How does a binder grip a surface on which small, nearly bare residues lie among charged ones? The target, a colicin D immunity protein domain-containing protein from Microbacterium, presents helices that mix alanine and glycine with aspartate, glutamate and arginine. Covering nonpolar surface is generally favourable, but stripping water from a charge is costly unless a polar partner replaces it.

Target sequence: MSDSVSAYNASLVAEIACQYDRRGSGEADLVEFESFVASRVGLFERDGSGVRDATSALVAELEHIRYTSDIEHQEIARAVDGYLVTFARPQTRNGRETALR

The binder is a nanobody of 122 residues, starting from this sequence: QVQLQESGGGLVQAGGSLRLSCAASGNISNFLSSGWYRQAPGKEREFVAGIFYNGFTFYADSVKGRFTISRDNAKNTVYLQMNSLKPEDTAVYYCAVRLYSDSDKSRINEYWGQGTQVTVSS

Structure prediction before any mutation:
């Protein structure tokens, strides 16, 4: 499944993962991360994986989370983890494990 | 432990429809994403459709407009409605489900179904 992502698109997903790992924890840091991801959406190829549309969806969800009065790191993490588990190569999933059947 | 049971595959004529189901047994709290994938003989497995925990859907270009993924949270079941089927949609279809395995969200588990055959004849 992550292997269906082209090598070029996989490098973009890795950039998003890296930016997420380096971000701070405040509201301004969420806006900065959201802007970073948004700026990358148009760079994705249409490689048959759906990653370009899914990256757009991630931006939309981060925006939604930002407008809730109870912004929680857990909600941000769930959105990002769902995206990364779907599209990132295993070596990009910093510190997380994936159990196969 | 989570087990997935796919169903709904079969033989259908081109232009026809099928609905695949992927029922999860066990505790699937902390759901992250699910997706459908397919593999035709001699080809690599390819992504078909996915759904995030918040209900956002995304699709491979080859199926967009023809296939619809959905999830019934009460039944812990993910569906793939396949319309306007073409012979090139012939494949074994697999579902995958991803979830946190613990409350501190330090591990992600990925589970796969056994696959269900879809055959589209002209």
């Amino acid at each position: 499944m992550s292997d269906s992502v082209s090598a070029y698109n996989a490098s973009l997903v890795a950039e998003i993962a890296c930016q997420y790992d380096r971000r701070g924890s405040g509201e301004a840091d969420l806006v900065e991360f959201e802007s970073f991801v948004a700026s990358r959406v148009g760079l994705f190829e249409r490689d048959g994986s759906g990653v370009r549309d899914a990256t757009s969806a991630l931006v939309a969800e981060l925006e939604h989370i930002r407008y809730t009065s109870d912004i929680e790191h857990q909600e941000i993490a769930r959105a990002v983890d769902g995206y990364l588990v779907t599209f990132a190569r295993p070596q990009t999933r910093n510190g997380r494990e994936t159990a196969l059947r | 432990q989570v087990q997935l049971q796919e169903s709904g595959g079969g033989l259908v004529q081109a232009g026809g429809s099928l609905r695949l189901s992927c029922a999860a047994s066990g505790n699937i709290s902390n759901f992250l994403s699910s997706g459908w994938y397919r593999q035709a003989p001699g080809k690599e497995r390819e992504f078909v459709a996915g759904i995030f925990y918040n209900g956002f859907t995304f699709y491979a270009d080859s199926v967009k407009g023809r296939f619809t993924i959905s999830r019934d949270n009460a039944k812990n079941t993910v569906y793939l409605q396949m319309n306007s089927l073409k012979p090139e949609d012939t494949a074994v279809y697999y579902c995958a489900v991803r979830l946190y395995s613990d409350s501190d969200k330090s591990r992600i588990n990925e589970y796969w179904g056994q696959g269900t055959q879809v055959t589209v004849s002209s």

All structures and outcomes here are computed, not measured. Numbering is sequential along each chain, with no antibody scheme, and CDR1, CDR2 and CDR3 are the binder's variable loops. Each mutant is made from and compared with the current lead, the best design so far.

How does binding shift, if at all, with the CDR1 substitution F31->S?

Prediction: It shifts upward, and this mutant becomes the current lead. Binder F31 hydrogen-bonds to target R78 through the backbone, while serine makes no lasting contact. Around target E61, binder F52 gains packing and N54 a backbone hydrogen bond, although Y53 loses its bond. The ring at position 31 seems dispensable, and removing it may let CDR2 settle better.

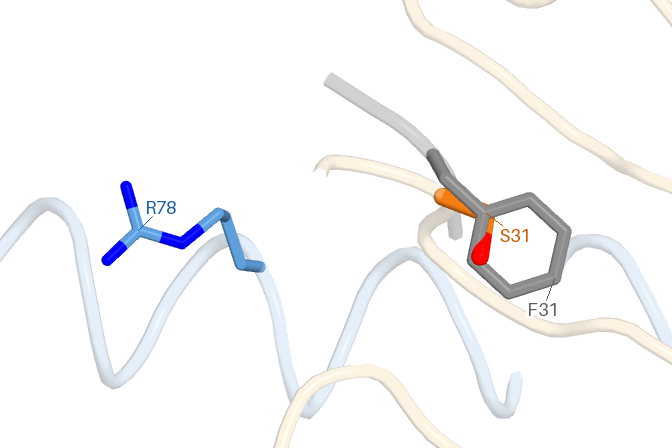
F31->S is shown near target R78, with the old side chain gray, the new one orange and the target residue blue. In every panel, a dashed line is a polar contact in that particular model; only those that persist from model to model count as bonds in the text.

How is the thermodynamic favourability of binding affected by S106->E/Y111->F, both in CDR3?

Prediction: It is essentially unaffected, so the current lead stays. Binder S106 only grazes target R96, and glutamate likewise just brushes target G95, R96 and E97. Neither ring at binder position 111 holds a contact, so these substitutions appear too peripheral to matter much.

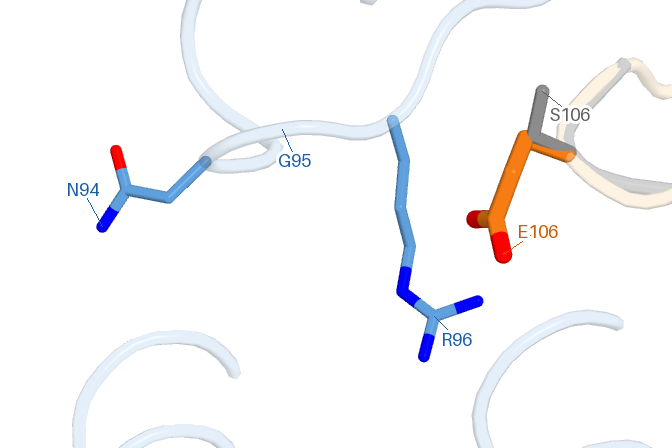
S106->E is shown with target N94, G95 and R96.

Suppose a binder must be at least as good as the current lead. Does F56->I, in CDR2, clear that bar?

Prediction: No, it falls far short. Binder F56 lies against target A60, E61 and H64, whereas isoleucine meets A57 and E61. Binder F52 and N54 also lose their recently gained contacts with target E61. A broad ring probably covers this stretch of helix in a way that a short, branched side chain cannot.

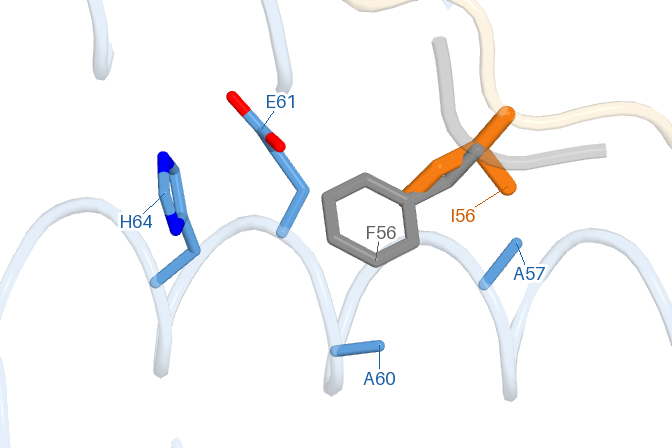
F56->I is shown with target A57, A60, E61 and H64.

Which way, if either, does binding shift with F58->I in CDR2?

Prediction: It shifts downward. Binder F58 spans target D53, A54, A57 and F87. Isoleucine keeps the first two and adds target G50, but no longer reaches A57 or the aromatic F87. Hydrophobicity alone seems insufficient without the ring's shape and reach.

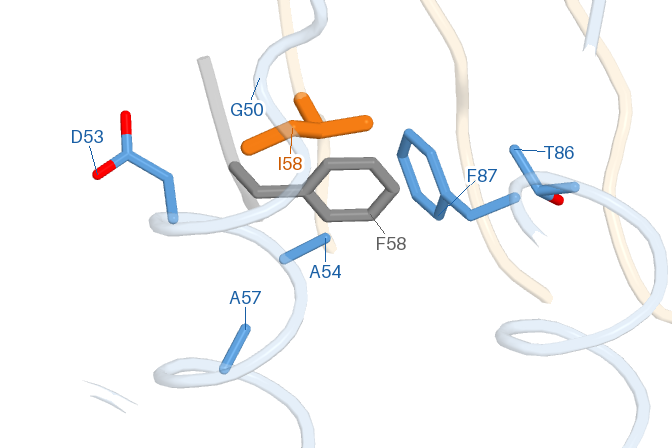
F58->I is shown with target G50, D53, A54, A57, T86 and F87.

What happens to the favourability of binding with F58->L/S106->T/E110->R, spanning CDR2 and CDR3?

Prediction: It goes down sharply, and no reliable bound arrangement emerges. The mutant removes the binder ring that meets target F87 and reverses the charge of binder E110, whose backbone bonds to that of target A99. Binder S106 has little contact to lose. Losing the ring is a plausible cause, but the effects cannot be separated.

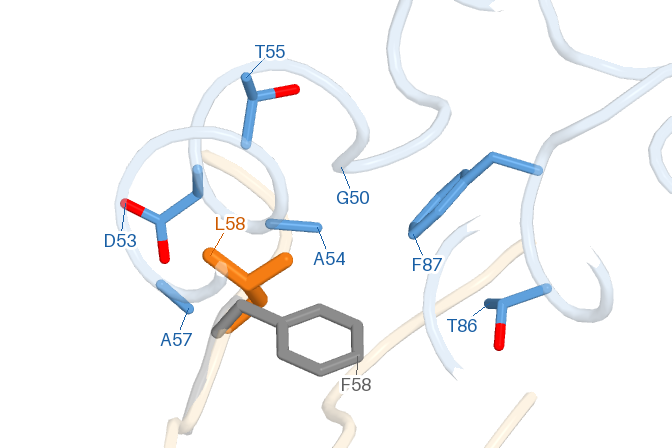
F58->L is laid onto the earlier design's pose, near target D53, A54, A57 and F87.

Does L32->N, in CDR1, at least match the current lead?

Prediction: No, it falls far short. Binder L32 rests against target R78, whose long side chain offers nonpolar surface as well as charge. Asparagine is similar in size to leucine but polar, which suggests that nonpolar character matters here. The mutant cannot be placed with confidence, so its contacts are unknown.

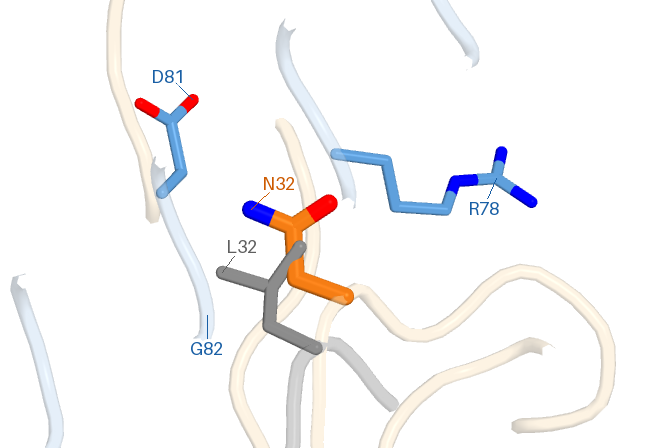
L32->N is shown with target R78, D81 and G82.

How does binding shift, if at all, with Y53->L/F56->L in CDR2?

Prediction: It shifts far downward. Leucine at binder position 53 preserves the tyrosine's packing against target R78. At position 56, however, it trades target A60, E61 and H64 for A57, and binder N54 loses its backbone bond to target E61. The contacts point toward position 56, though this pair cannot settle the cause.

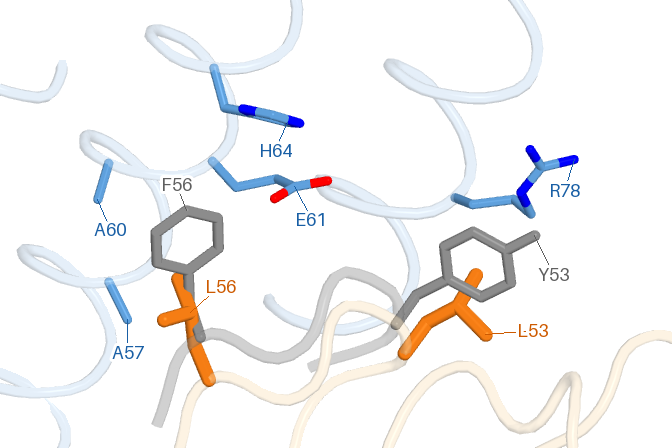
Y53->L/F56->L is shown with target A57, A60, E61, H64 and R78.

How is the favourability of binding affected by E110->T in CDR3?

Prediction: It goes down. The backbone hydrogen bond between binder E110 and target A99 disappears, as does the packing of binder Y100 against target R78. Threonine has the same backbone atoms but keeps no contact, so its branched side chain or lack of charge may alter how the loop sits.

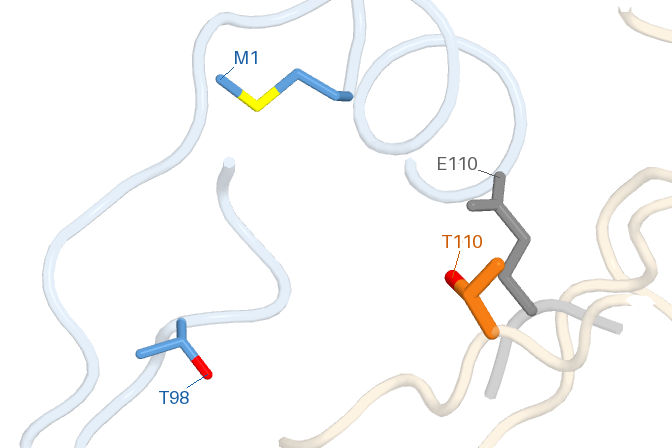
E110->T is shown with target M1 and T98.

With the current lead as the bar, does the CDR2 mutant F58->N clear it?

Prediction: No, it misses by a wide margin. The binder's new asparagine hydrogen-bonds to the backbone of target G50 and still touches A54, but gives up target D53, A57 and F87. A polar bond apparently does little to repay the loss of the ring's packing.

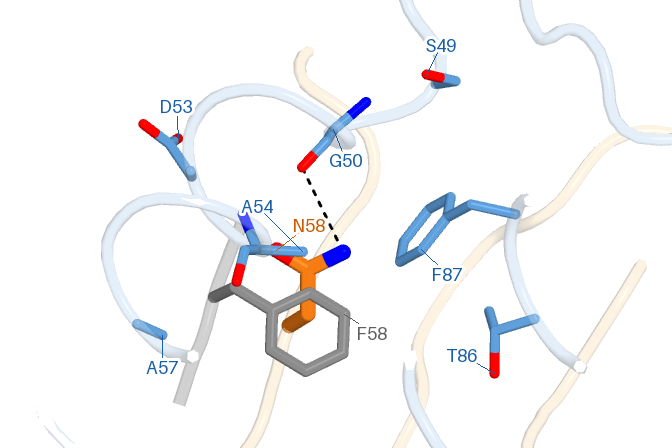
F58->N is shown with target G50, D53, A54, A57 and F87.

Does binding shift with the CDR3 substitutions Y100->F/S106->E/E110->R?

Prediction: It shifts downward, and the binder docks differently. Binder Y100 lies against target R78 and D81 and hydrogen-bonds to D81; phenylalanine, lacking the hydroxyl, sits by target V85 and R89 instead. Binder E106 skims the helix, and R110 forms a salt bridge with target D21. The hydroxyl may help fix the original orientation, but it is not tested alone.

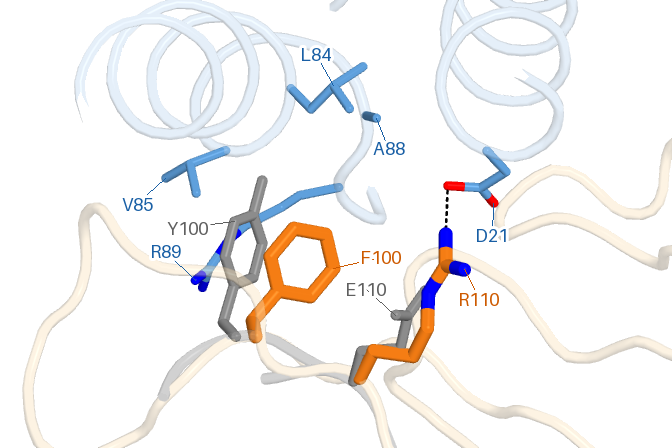
Y100->F/E110->R is shown with target D21, V85 and R89, the old binder laid onto the new pose.

What does F56->L alone do to the favourability of binding?

Prediction: It goes down steeply. The binder's contacts from this CDR2 position to target A60, E61 and H64 give way to a glancing touch on A57. This substitution is therefore enough for a large predicted loss without Y53->L. Both leucine and isoleucine fare badly here, supporting a need for the flat ring.

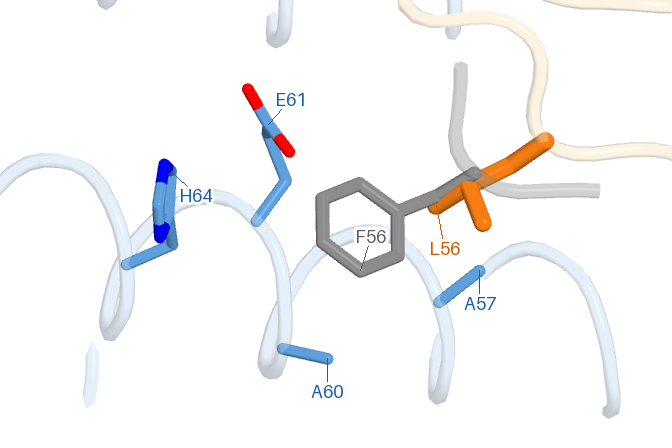
F56->L is shown with target A57, A60, E61 and H64.

Is F52->L/N54->T/E110->D, in CDR2 and CDR3, at least as good as the current lead?

Prediction: No, it falls short, and the binder moves on the target. Binder F52 bridges two helices through target A54, A57, E61, G82 and Y83, while leucine meets only T86. Binder T54 touches target E61 and A79 but lacks asparagine's hydrogen bonds to E61, and binder D110 loses the backbone bond to target A99. Any of these losses could contribute.

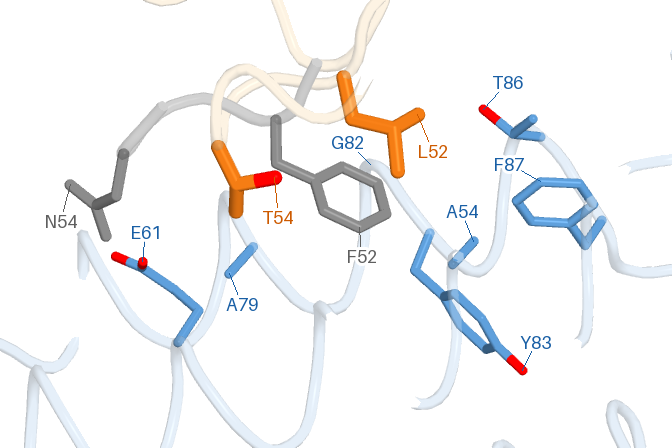
F52->L/N54->T is shown with target A54, E61, A79, G82, Y83 and T86.

How does binding shift, if at all, with S33->G/F56->Y/L99->A, one substitution in each CDR?

Prediction: It shifts far downward. Glycine removes the hydrogen bond from binder S33 to target T86 and may loosen the backbone. Binder Y56 keeps target A60 and E61 but loses H64. Binder position 99 has no stable target contact either way, though it might support its own loop. The loss cannot be assigned to any one change.

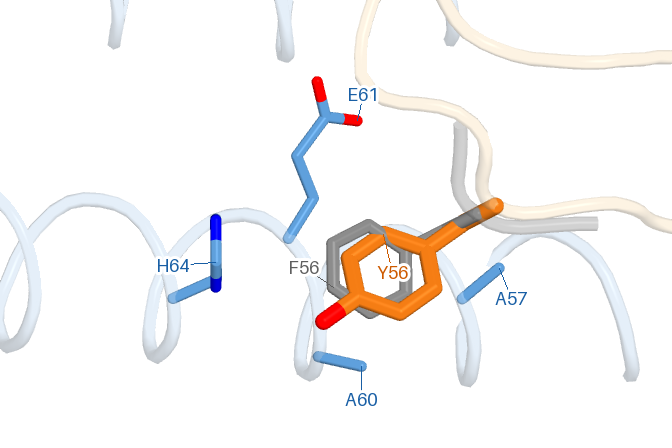
F56->Y is shown with target A57, A60, E61 and H64.

How does the favourability of binding respond to T57->F/R98->N/E110->Y, in CDR2 and CDR3?

Prediction: It goes down greatly. In the current lead, binder T57 brushes target D53 and A57, binder R98 leans on target V85, and binder E110 bonds to the target's tail at A99. The mutant yields no trustworthy complex, so contacts cannot show whether added bulk or lost interactions are responsible.

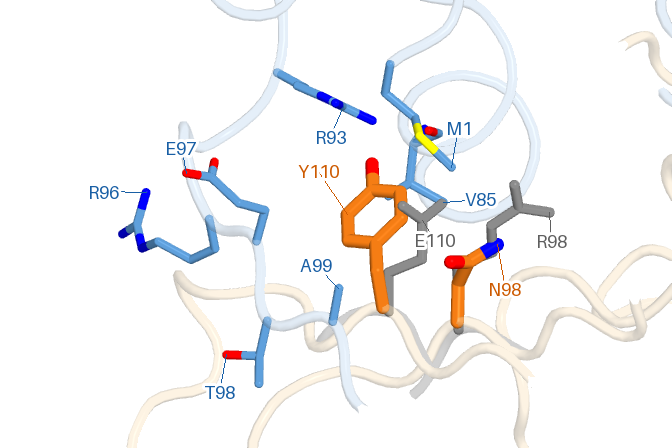
R98->N/E110->Y is laid onto the earlier design's pose, near target V85, R93, R96 and A99.

Does F52->H/F58->R, in CDR2, meet the standard of the current lead?

Prediction: No, it falls far below, with no dependable placement on the target. The binder's two phenylalanines together cover target A54, A57, Y83 and F87. Polar histidine and charged arginine cost more to take out of water, and probably suit this largely nonpolar patch poorly.

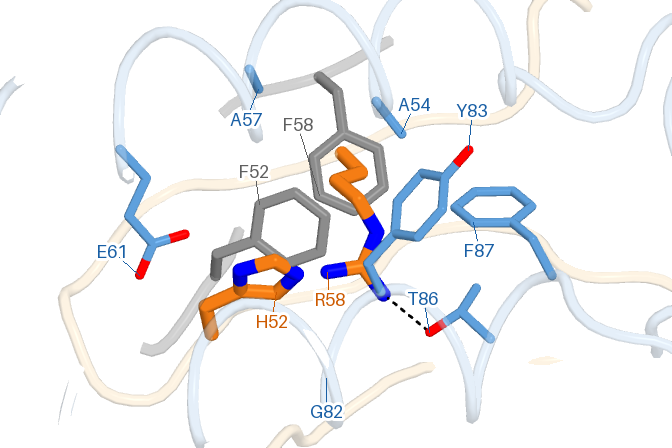
F52->H/F58->R is shown with target A54, A57, E61, Y83 and F87.

Which way, if either, does binding shift with E110->D alone?

Prediction: It shifts downward. Aspartate keeps the charge at this CDR3 position, yet loses the backbone bond to target A99 and only skirts target V85 and R96. Negative charge is thus not enough. Since threonine also falls short, glutamate's length or backbone preferences may be what counts.

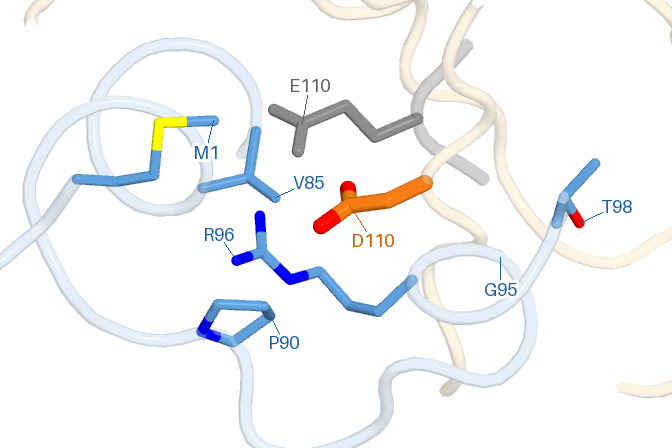
E110->D is shown with target V85, P90, R96 and T98.

How is the favourability of binding affected by L32->E/F56->N/R98->D, across all three CDRs?

Prediction: It goes down sharply, leaving the bound arrangement uncertain. In the current lead, binder L32 contacts target R78, binder F56 covers target A60, E61 and H64, and binder R98 meets target V85. Losing the ring probably hurts, and the new acids might be repelled by target D81, but neither explanation is isolated.

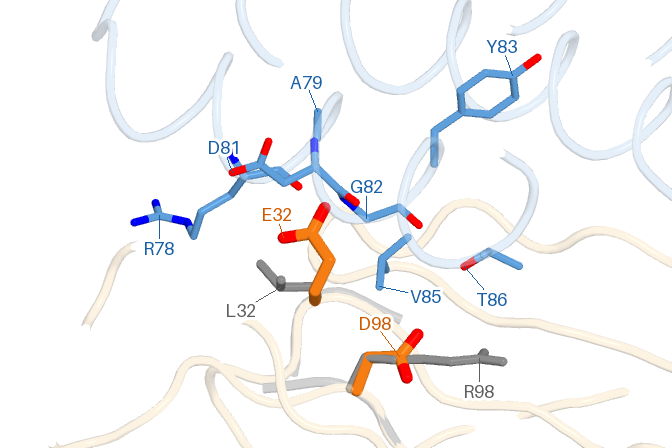
L32->E/R98->D is laid onto the earlier design's pose, near target R78, D81, G82 and V85.

Does S33->V/S106->K, in CDR1 and CDR3, clear the bar set by the current lead?

Prediction: Yes, it surpasses it and becomes the current lead. Binder V33 exchanges serine's hydrogen bond to target T86 for packing against G82, while binder K106 holds no contact. Framework residue F47 of the binder moves from target S49 and G50 to F87, and binder Y100 gains a bond to the backbone of target A77. Valine plausibly fills the space over the glycine, although it is not tested alone.

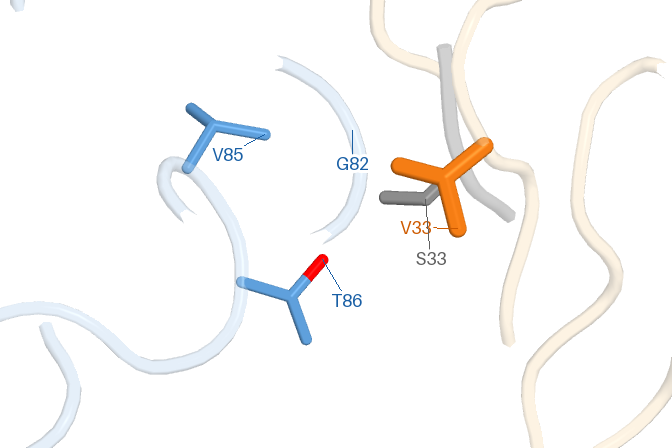
S33->V is shown with target G82, V85 and T86.

How does binding shift, if at all, with R98->P/K106->S/I108->V in CDR3?

Prediction: It shifts upward, and this mutant becomes the current lead. Binder P98 and V108 both keep their predecessors' contact with target V85, and the restored S106 just grazes target R101. The binder repositions, bringing its L32 onto target D81 and G82 and its F52 onto target L58. Smaller side chains and a stiffer loop may allow a closer fit, but the credit belongs to the set.

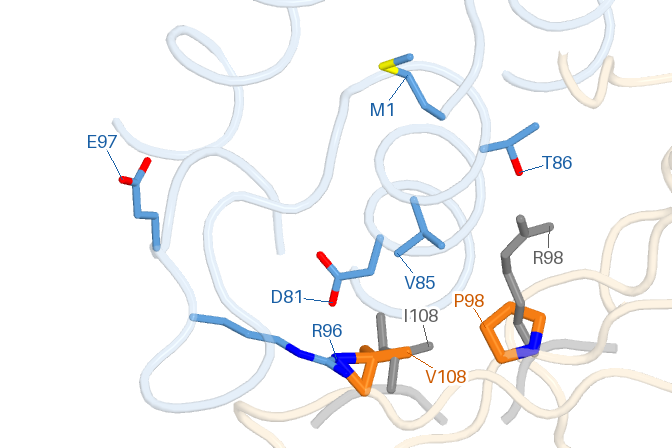
R98->P/I108->V is shown with target D81, V85, T86 and R96.

The best design overall carries F31->S/S33->V/R98->P/I108->V. It is predicted to bind far better than the starting nanobody, and its interface is modelled with confidence.

Final sequence: QVQLQESGGGLVQAGGSLRLSCAASGNISNSLVSGWYRQAPGKEREFVAGIFYNGFTFYADSVKGRFTISRDNAKNTVYLQMNSLKPEDTAVYYCAVPLYSDSDKSRVNEYWGQGTQVTVSS

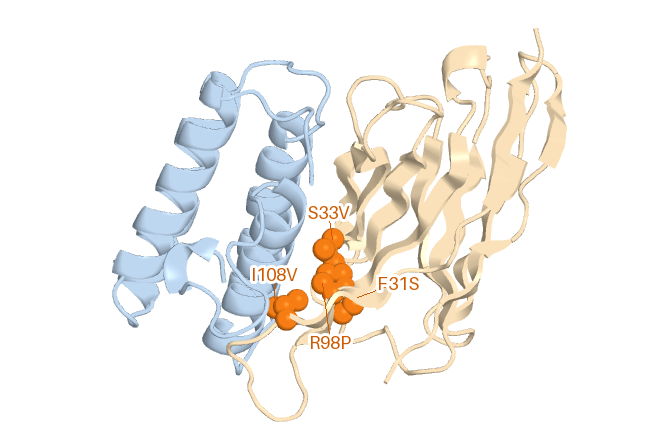
The whole final complex is shown with the target pale blue, the binder pale orange and the side chains that differ from the start as orange spheres.

Against this target, the predictions favour an aromatic CDR2 spread across the helices. The clearest cases are binder F56, over target A60, E61 and H64, and binder F58, over target D53, A54, A57 and F87. Binder F52 bridges the helices, though it is only ever changed alongside other residues. Nearby target acids have polar partners: E61 pairs with binder N54, D81 with binder Y100, and D53 with binder K64.

Along the target helix bearing R78, G82 and V85, the predictions favour nonpolar binder side chains: leucine at 32 and, on the evidence of combined substitutions, valine at 33, proline at 98 and valine at 108. Serine is preferred to phenylalanine at binder position 31, and glutamate to threonine or aspartate at 110, while position 106 appears tolerant. They disfavour aliphatic replacements for the rings at 56 and 58, and polar asparagine at 32 or 58. A new hydrogen bond or salt bridge should not be expected to make up for disrupted packing on these helices.